Designing a minibinder for a Mut7-C RNase domain protein

The target is a Mut7-C RNase domain-containing protein from a Marinimicrobia bacterium, and the sequence used here may be just one domain of it.

Target sequence: MKFIADNMLGKLAKYLRALGYNCIYPPPENIDKIIEYIKKEDRIFITRSKKYTGQIEKSNIVILYSDKIDKQILELREKVKISYDPEKLFSRCLICNIEIFPVEKLDEKKNIPRRVFEYFKEFYKCPQCNRIYWMGGHTKRMTEKIEKIFKTLK

The starting binder, 65 residues long: GILAVEHFDPRNVRIIFPGISVAVNIRGSSAELRRALEPLDAVQKVEAYLLIRVLRHRLDKAERQ

Co-folded model of the target and the binder:
Amino acid sequence: MKFIADNMLGKLAKYLRALGYNCIYPPPENIDKIIEYIKKEDRIFITRSKKYTGQIEKSNIVILYSDKIDKQILELREKVKISYDPEKLFSRCLICNIEIFPVEKLDEKKNIPRRVFEYFKEFYKCPQCNRIYWMGGHTKRMTEKIEKIFKTLK
Amino acid sequence: GILAVEHFDPRNVRIIFPGISVAVNIRGSSAELRRALEPLDAVQKVEAYLLIRVLRHRLDKAERQ
Repeated sequence: MKFIADNMLGKLAKYLRALGYNCIYPPPENIDKIIEYIKKEDRIFITRSKKYTGQIEKSNIVILYSDKIDKQILELREKVKISYDPEKLFSRCLICNIEIFPVEKLDEKKNIPRRVFEYFKEFYKCPQCNRIYWMGGHTKRMTEKIEKIFKTLK
Repeated sequence: GILAVEHFDPRNVRIIFPGISVAVNIRGSSAELRRALEPLDAVQKVEAYLLIRVLRHRLDKAERQ
């Protein structure tokens, strides 16, 4: 299941990527390009705008009513059955939307803050932007929020 | 966080956290892993899965050589 998120849904796109879903953001400016992504890549377009009504088939679009991330994720869970799988969490770069991989060499670990390096932690790297990921700070808070959201509905 | 990892063999490890440990087959199915990690809290579960991905990668590389 793949997505494309409309403008102003950058936080939601980040959470979908954290869950392991491929999500294009920002969207192309042209609706014809959006429709091309839907058809060629089998994507669901996510928006809060009703202006696309009648231009995109209902099975390929989700219109969200809330501006709150928690409720947006609940709407997606209900409407398109997104799931939480801890095994897939943080398997994808939050920024570049591509798969991330383990840090294999010591010199790549030089970009990790010294305090973090002293803990027994596993580090991942985005091959495109070179961002380093580990469980701490921001990722810990995202995990806690995701767990709470998915726990609310049996 | 994870305090230590103890290998029984190339596939079976004990992951040690403060106050709890779990034994897991890193090649186990998603269901087997879920059962093995069930006692962990949400953050510990994700830390364990991130470690398991690293261990799988290392094992795959070793088996290819």

The site spans helices, loops and a strand of the target. It offers nonpolar and aromatic side chains, including Tyr84, Pro86, Leu89, Phe90, Tyr124 and Met135, alongside acidic ones such as Glu87, Glu99, Glu104 and Glu122.

Every verdict on binding comes from a prediction of the interface, so structures and outcomes alike are computed, not measured. Each mutant is compared with the working design, the best so far, which is initially the starting binder.

What does alanine in place of binder Tyr49 do? The tyrosine sits in the second helix and has no reliable contacts, since the starting binder cannot be placed confidently on the target.

Prediction: The substitution is expected to hurt and is dropped. Placement remains uncertain, so no contact explains the result.

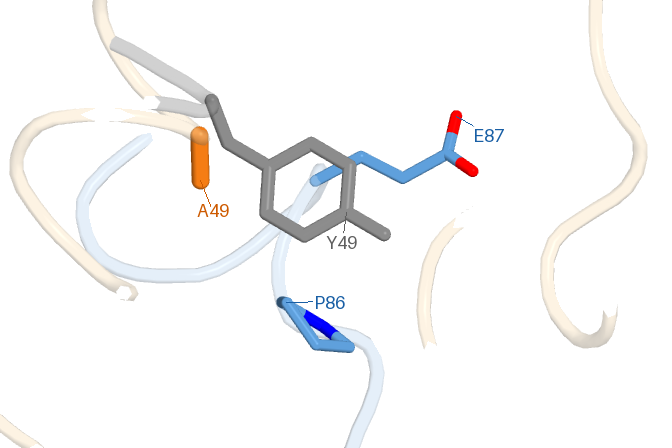
Alanine in place of binder Tyr49 near target Pro86 and Glu87, with the old side chain gray, the new one orange and target residues blue. Dashes in these pictures mark polar contacts in a single prediction; some don't hold up in repeat predictions, and the text doesn't count them.

How does proline in place of the same Tyr49 fare?

Prediction: This mutant is a poorer predicted binder, again without a settled position, and tyrosine stays. Proline may disturb the helix because it cannot donate a backbone hydrogen bond.

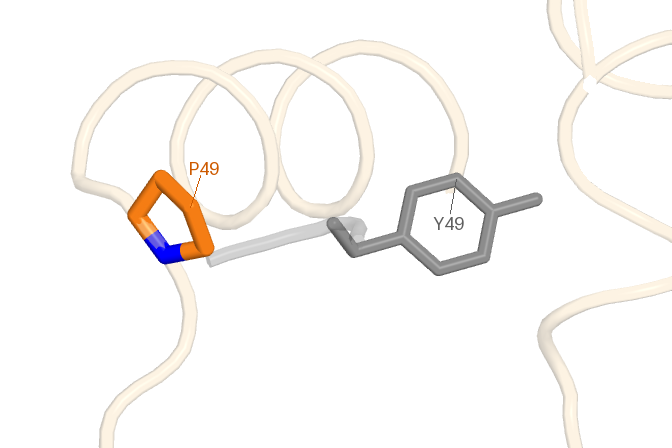
Proline in place of Tyr49, with the old binder laid onto the new pose.

What about threonine in place of binder Arg53, a turn further along and also without known partners?

Prediction: The change is computed to be unfavorable and is not kept. Neither version docks convincingly, which leaves the cause open.

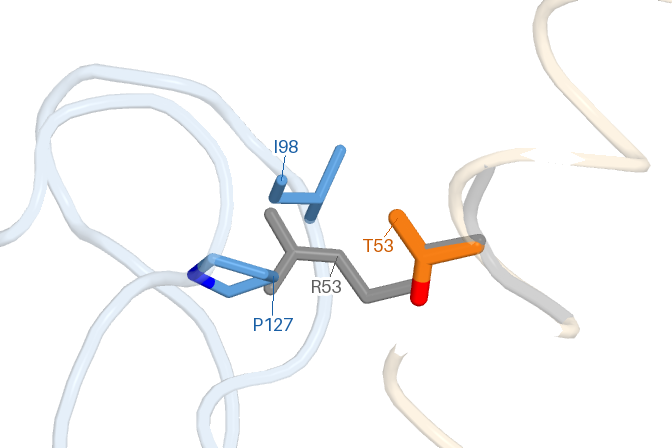
Threonine in place of Arg53 near target Ile98 and Pro127, with the old binder laid onto the new pose.

What follows from phenylalanine in place of binder Ala42? This small residue, earlier in the same helix, has no dependable contacts either.

Prediction: Phenylalanine is predicted to improve binding and enters the working design. The binder now takes a well-defined position, with the ring against target Tyr84, Pro86, Leu89, Thr143, Ile146 and Glu147. It probably anchors the helix by filling a largely nonpolar hollow.

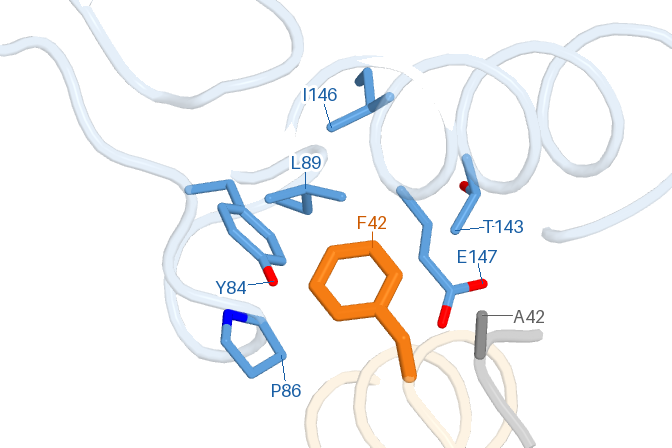
Phenylalanine in place of Ala42 among target Tyr84, Pro86, Leu89, Thr143, Ile146 and Glu147.

With the ring lodged among those residues, what does valine in place of binder Phe42 do?

Prediction: It is expected to hurt greatly, so phenylalanine stays. The defined placement disappears. Valine is hydrophobic too, but it is likely too short to span the hollow.

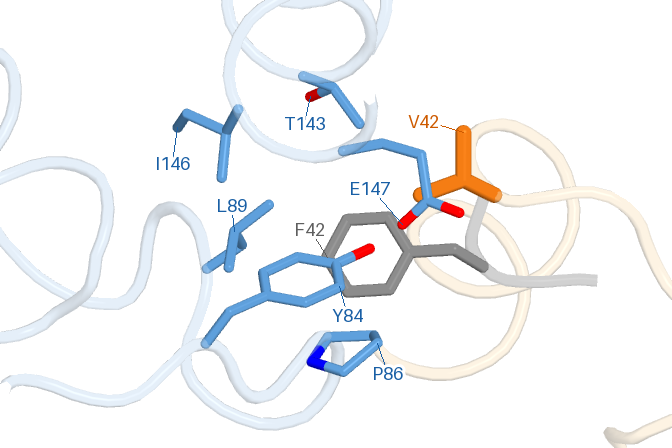
Valine in place of Phe42 among target Tyr84, Pro86, Leu89 and Thr143.

Binder Leu50 rests against target Tyr124 and Met135, and its backbone hydrogen bonds to that tyrosine. What happens with aspartate in place of Leu50?

Prediction: The mutant is a far poorer predicted binder and is discarded. It no longer docks reliably, plausibly because a carboxylate pays heavily for shedding water against a nonpolar surface.

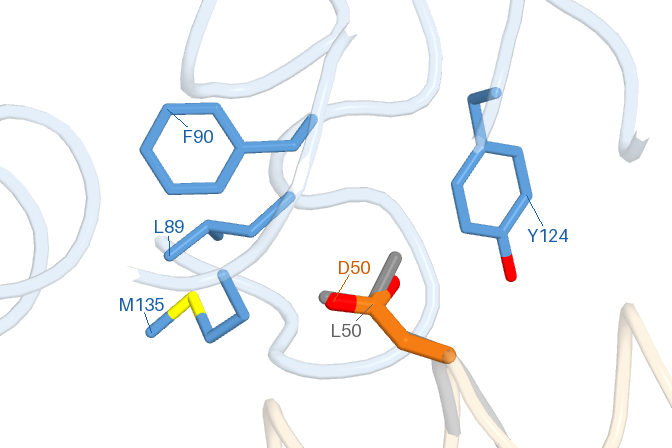
Aspartate in place of Leu50, laid onto the earlier pose, near target Leu89, Phe90, Tyr124 and Met135.

And phenylalanine in place of binder Leu50, facing that same surface?

Prediction: Computed binding is about the same, and leucine is retained. The ring keeps the contact with target Tyr124, the backbone bond survives, and target Glu122 and Trp134 replace Met135 as neighbors. New hydrogen bonds form elsewhere, while binder Arg58 loses its salt bridge to target Glu104. The position seems to accept either large hydrophobic residue.

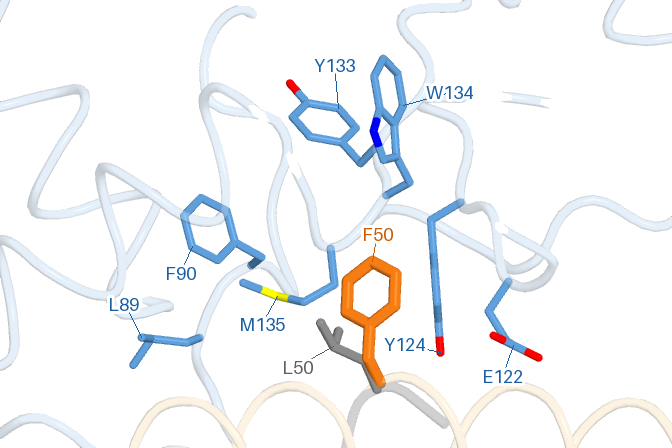
Phenylalanine in place of Leu50 near target Glu122, Tyr124, Trp134 and Met135.

In the working design, Tyr49 now lies against target Pro86 and Glu87. How does arginine in place of Tyr49 fare?

Prediction: Arginine is predicted to impair binding severely and is rejected. The binder's position becomes uncertain. Pairing with the glutamate might look attractive, but a flat ring over the proline apparently matters more.

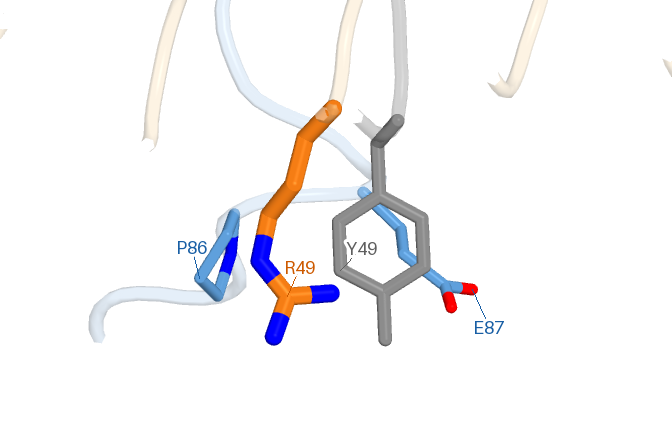
Arginine in place of Tyr49 beside target Pro86 and Glu87.

Binder Val46 nestles among target Pro86, Leu89, Met135 and Thr143. What comes of threonine in place of Val46?

Prediction: The substitution is computed to be highly unfavorable, with no trustworthy placement, and valine remains. Threonine has nearly the same shape but trades a methyl for a hydroxyl, suggesting that this spot tolerates polarity poorly.

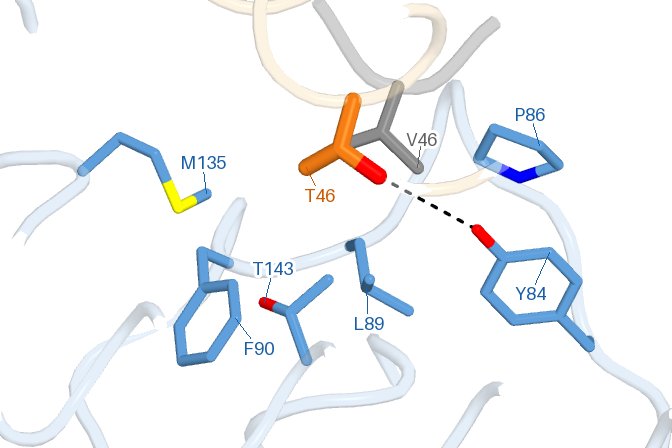
Threonine in place of Val46 among target Pro86, Leu89, Met135 and Thr143.

Binder Arg53 now hydrogen bonds to the backbone of target Leu89 and touches target Ser91 and Tyr124. What does leucine in place of Arg53 do?

Prediction: Leucine is expected to hurt badly and is set aside. The model cannot settle on a complex. Arginine's reach and hydrogen bond donors probably matter here, and neither leucine nor the earlier threonine offers that combination.

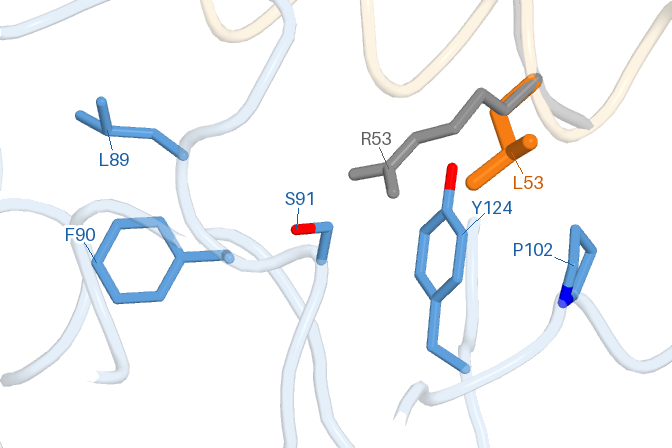
Leucine in place of Arg53, laid onto the earlier pose, near target Leu89, Ser91 and Tyr124.

Binder Leu51 touches target Glu122. What is the effect of glutamine in place of Leu51?

Prediction: This mutant is a far better predicted binder and becomes the working design. Glutamine keeps the contact and adds a hydrogen bond to Glu122, whose carboxylate likely suits an amide better than a hydrocarbon. Elsewhere, binder Val46 reaches target Phe90, binder Glu47 forms a salt bridge with target Lys140, and binder Arg53 bonds to the backbone of target Ile100.

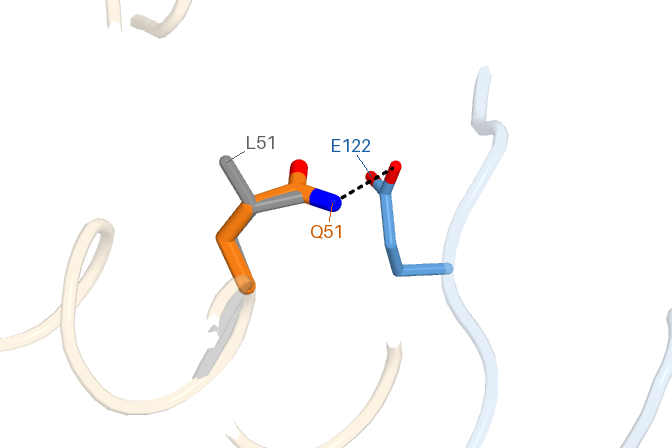
Glutamine in place of Leu51 beside target Glu122.

With Gln51 present, what happens with alanine in place of binder Phe42? The ring currently contacts target Tyr84, Pro86, Leu89, Thr143 and Glu147.

Prediction: The reversal is computed to be unfavorable, and the ring stays. Of those partners, alanine reaches only Glu147, and several other contacts shift. The binder still has a defined position, perhaps thanks to Gln51, but emptying the hollow appears costly.

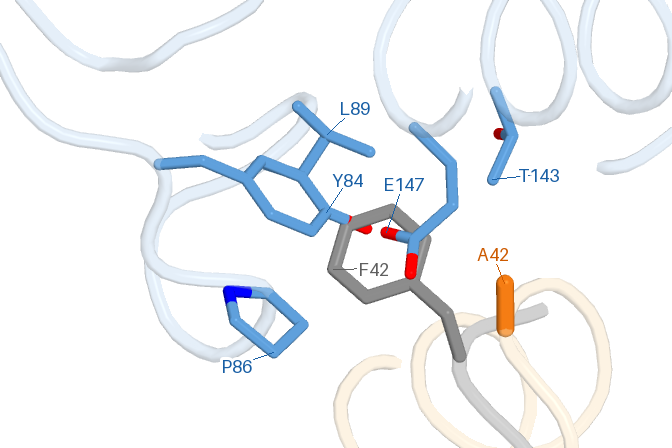
Alanine in place of Phe42 among target Tyr84, Pro86, Leu89, Thr143 and Glu147.

How does tryptophan in place of binder Tyr49 fare, where the tyrosine still covers target Pro86 and Glu87?

Prediction: The exchange is expected to be roughly neutral and is not carried forward. Tryptophan covers the same residues, and binder Arg34 gains a salt bridge to target Glu87. Either aromatic face seems to serve.

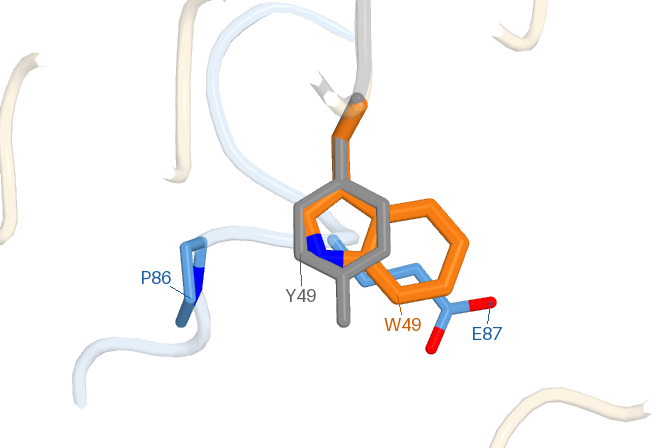
Tryptophan in place of Tyr49 beside target Pro86 and Glu87.

Binder Val46 now touches target Pro86, Leu89, Phe90 and Thr143. What about serine in place of Val46?

Prediction: Serine is predicted to impair binding sharply, so valine is kept. No reliable docking remains. As with threonine, a hydroxyl probably sits poorly in these oily surroundings, and serine also fills less space.

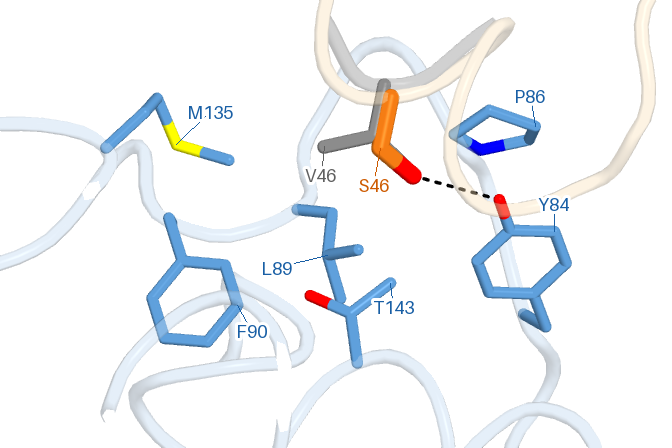
Serine in place of Val46 among target Pro86, Leu89, Phe90 and Thr143.

Binder Lys45 leans on target Pro86. What does methionine in place of Lys45 do?

Prediction: The result is a poorer predicted binder, and lysine remains. Methionine still meets the proline, but binder Phe42 loses target Pro86 and Leu89, and binder Val46 also loses Pro86. This loosened packing may outweigh the hydrogen bonds gained elsewhere.

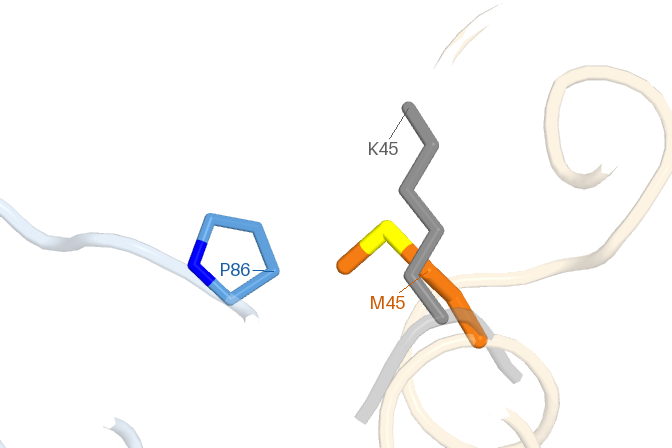
Methionine in place of Lys45 beside target Pro86.

Binder Val54 sits against target Pro102, Glu122 and Tyr124. What comes of alanine in place of Val54?

Prediction: Alanine is expected to help and joins the working design. It gives up Tyr124 but keeps the other neighbors, while binder Val46 regains target Met135 and binder Arg58 forms a salt bridge with target Glu122. A smaller side chain may let the helix seat more comfortably, and alanine also favors helical structure more than valine does.

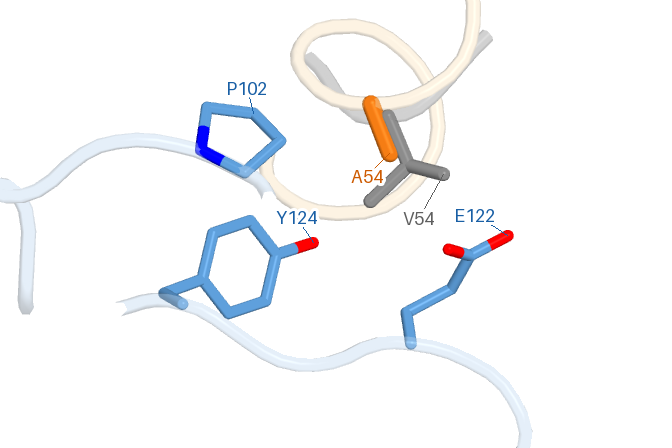
Alanine in place of Val54 near target Pro102, Glu122 and Tyr124.

With both Gln51 and Ala54 in the binder, how does alanine in place of Phe42 fare? The ring still meets target Tyr84, Pro86, Leu89, Thr143 and Glu147.

Prediction: It is again predicted to impair binding and is dropped. Alanine retains only Glu147. Binder Arg53 gains hydrogen bonds to the backbone of target Glu87 and Leu89, but these apparently cannot make up for the missing ring.

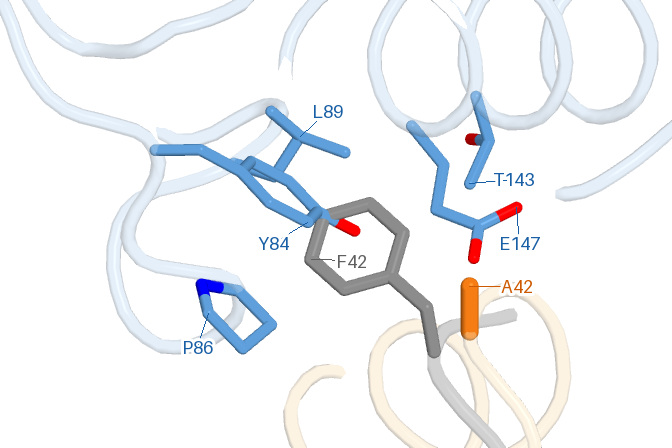
Alanine in place of Phe42, shown with target Tyr84, Pro86, Leu89, Thr143 and Glu147.

Binder Gln51 both touches and hydrogen bonds to target Glu122. What happens with methionine in place of Gln51?

Prediction: Methionine is computed to be unfavorable, and glutamine stays. The side chain still lies against Glu122, but the hydrogen bond is gone. Together with the leucine comparison, this points to the polar bond as glutamine's advantage.

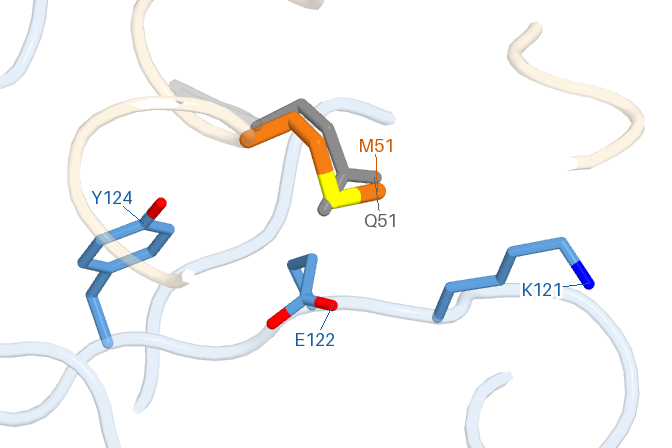
Methionine in place of Gln51 near target Lys121, Glu122 and Tyr124.

What does aspartate in place of binder Tyr49 do, at its contact with target Pro86 and Glu87?

Prediction: This mutant is a much poorer predicted binder and is rejected. Its position on the target is unresolved. Likely causes are the loss of the aromatic face and repulsion from Glu87.

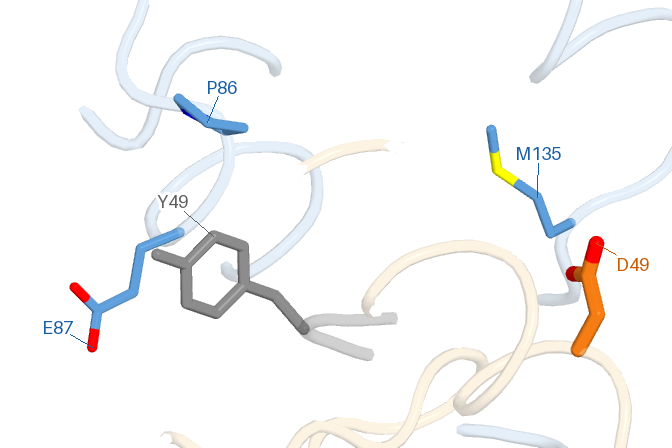
Aspartate in place of Tyr49, laid onto the earlier pose, near target Pro86, Glu87 and Met135.

The best design overall carries phenylalanine in place of Ala42, glutamine in place of Leu51 and alanine in place of Val54. It is a far better predicted binder than the start, and its interface is modelled with confidence.

Final sequence: GILAVEHFDPRNVRIIFPGISVAVNIRGSSAELRRALEPLDFVQKVEAYLQIRALRHRLDKAERQ

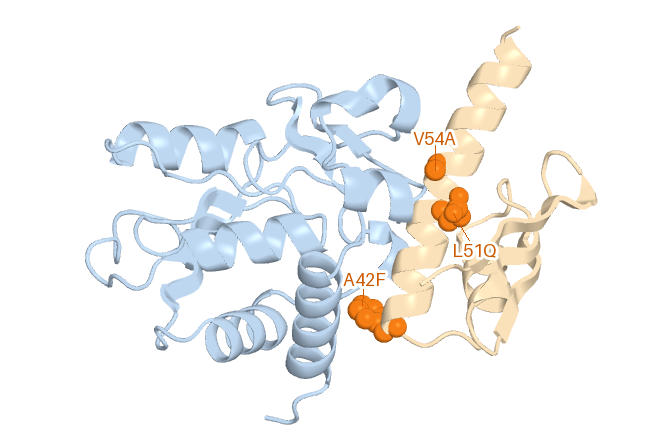
The whole final complex, with the target pale blue, the binder pale orange and side chains that differ from the start as orange spheres.

The predictions favor a binder whose second helix combines nonpolar packing with well-placed polar groups. The packing calls for a large ring at binder position 42, beside target Tyr84, Pro86 and Leu89, and a nonpolar residue such as valine at 46. Tyrosine or tryptophan suits position 49, over target Pro86, and leucine or phenylalanine suits position 50, against target Tyr124.

Further along the binder, the predictions favor glutamine at 51 to hydrogen bond with target Glu122, a small alanine at 54, and arginine at 53, which in the final model pairs with target Glu99 and bonds to the backbone of target Ile100. Binder Arg58 bridges to target Glu104 and Glu122, though no mutant tests it directly.

The substitutions to avoid are those expected to hurt: small side chains at 42, methionine at 45, hydroxyls at 46, nonaromatic residues at 49, aspartate at 50, purely hydrophobic residues at 51, and shorter, uncharged ones at 53.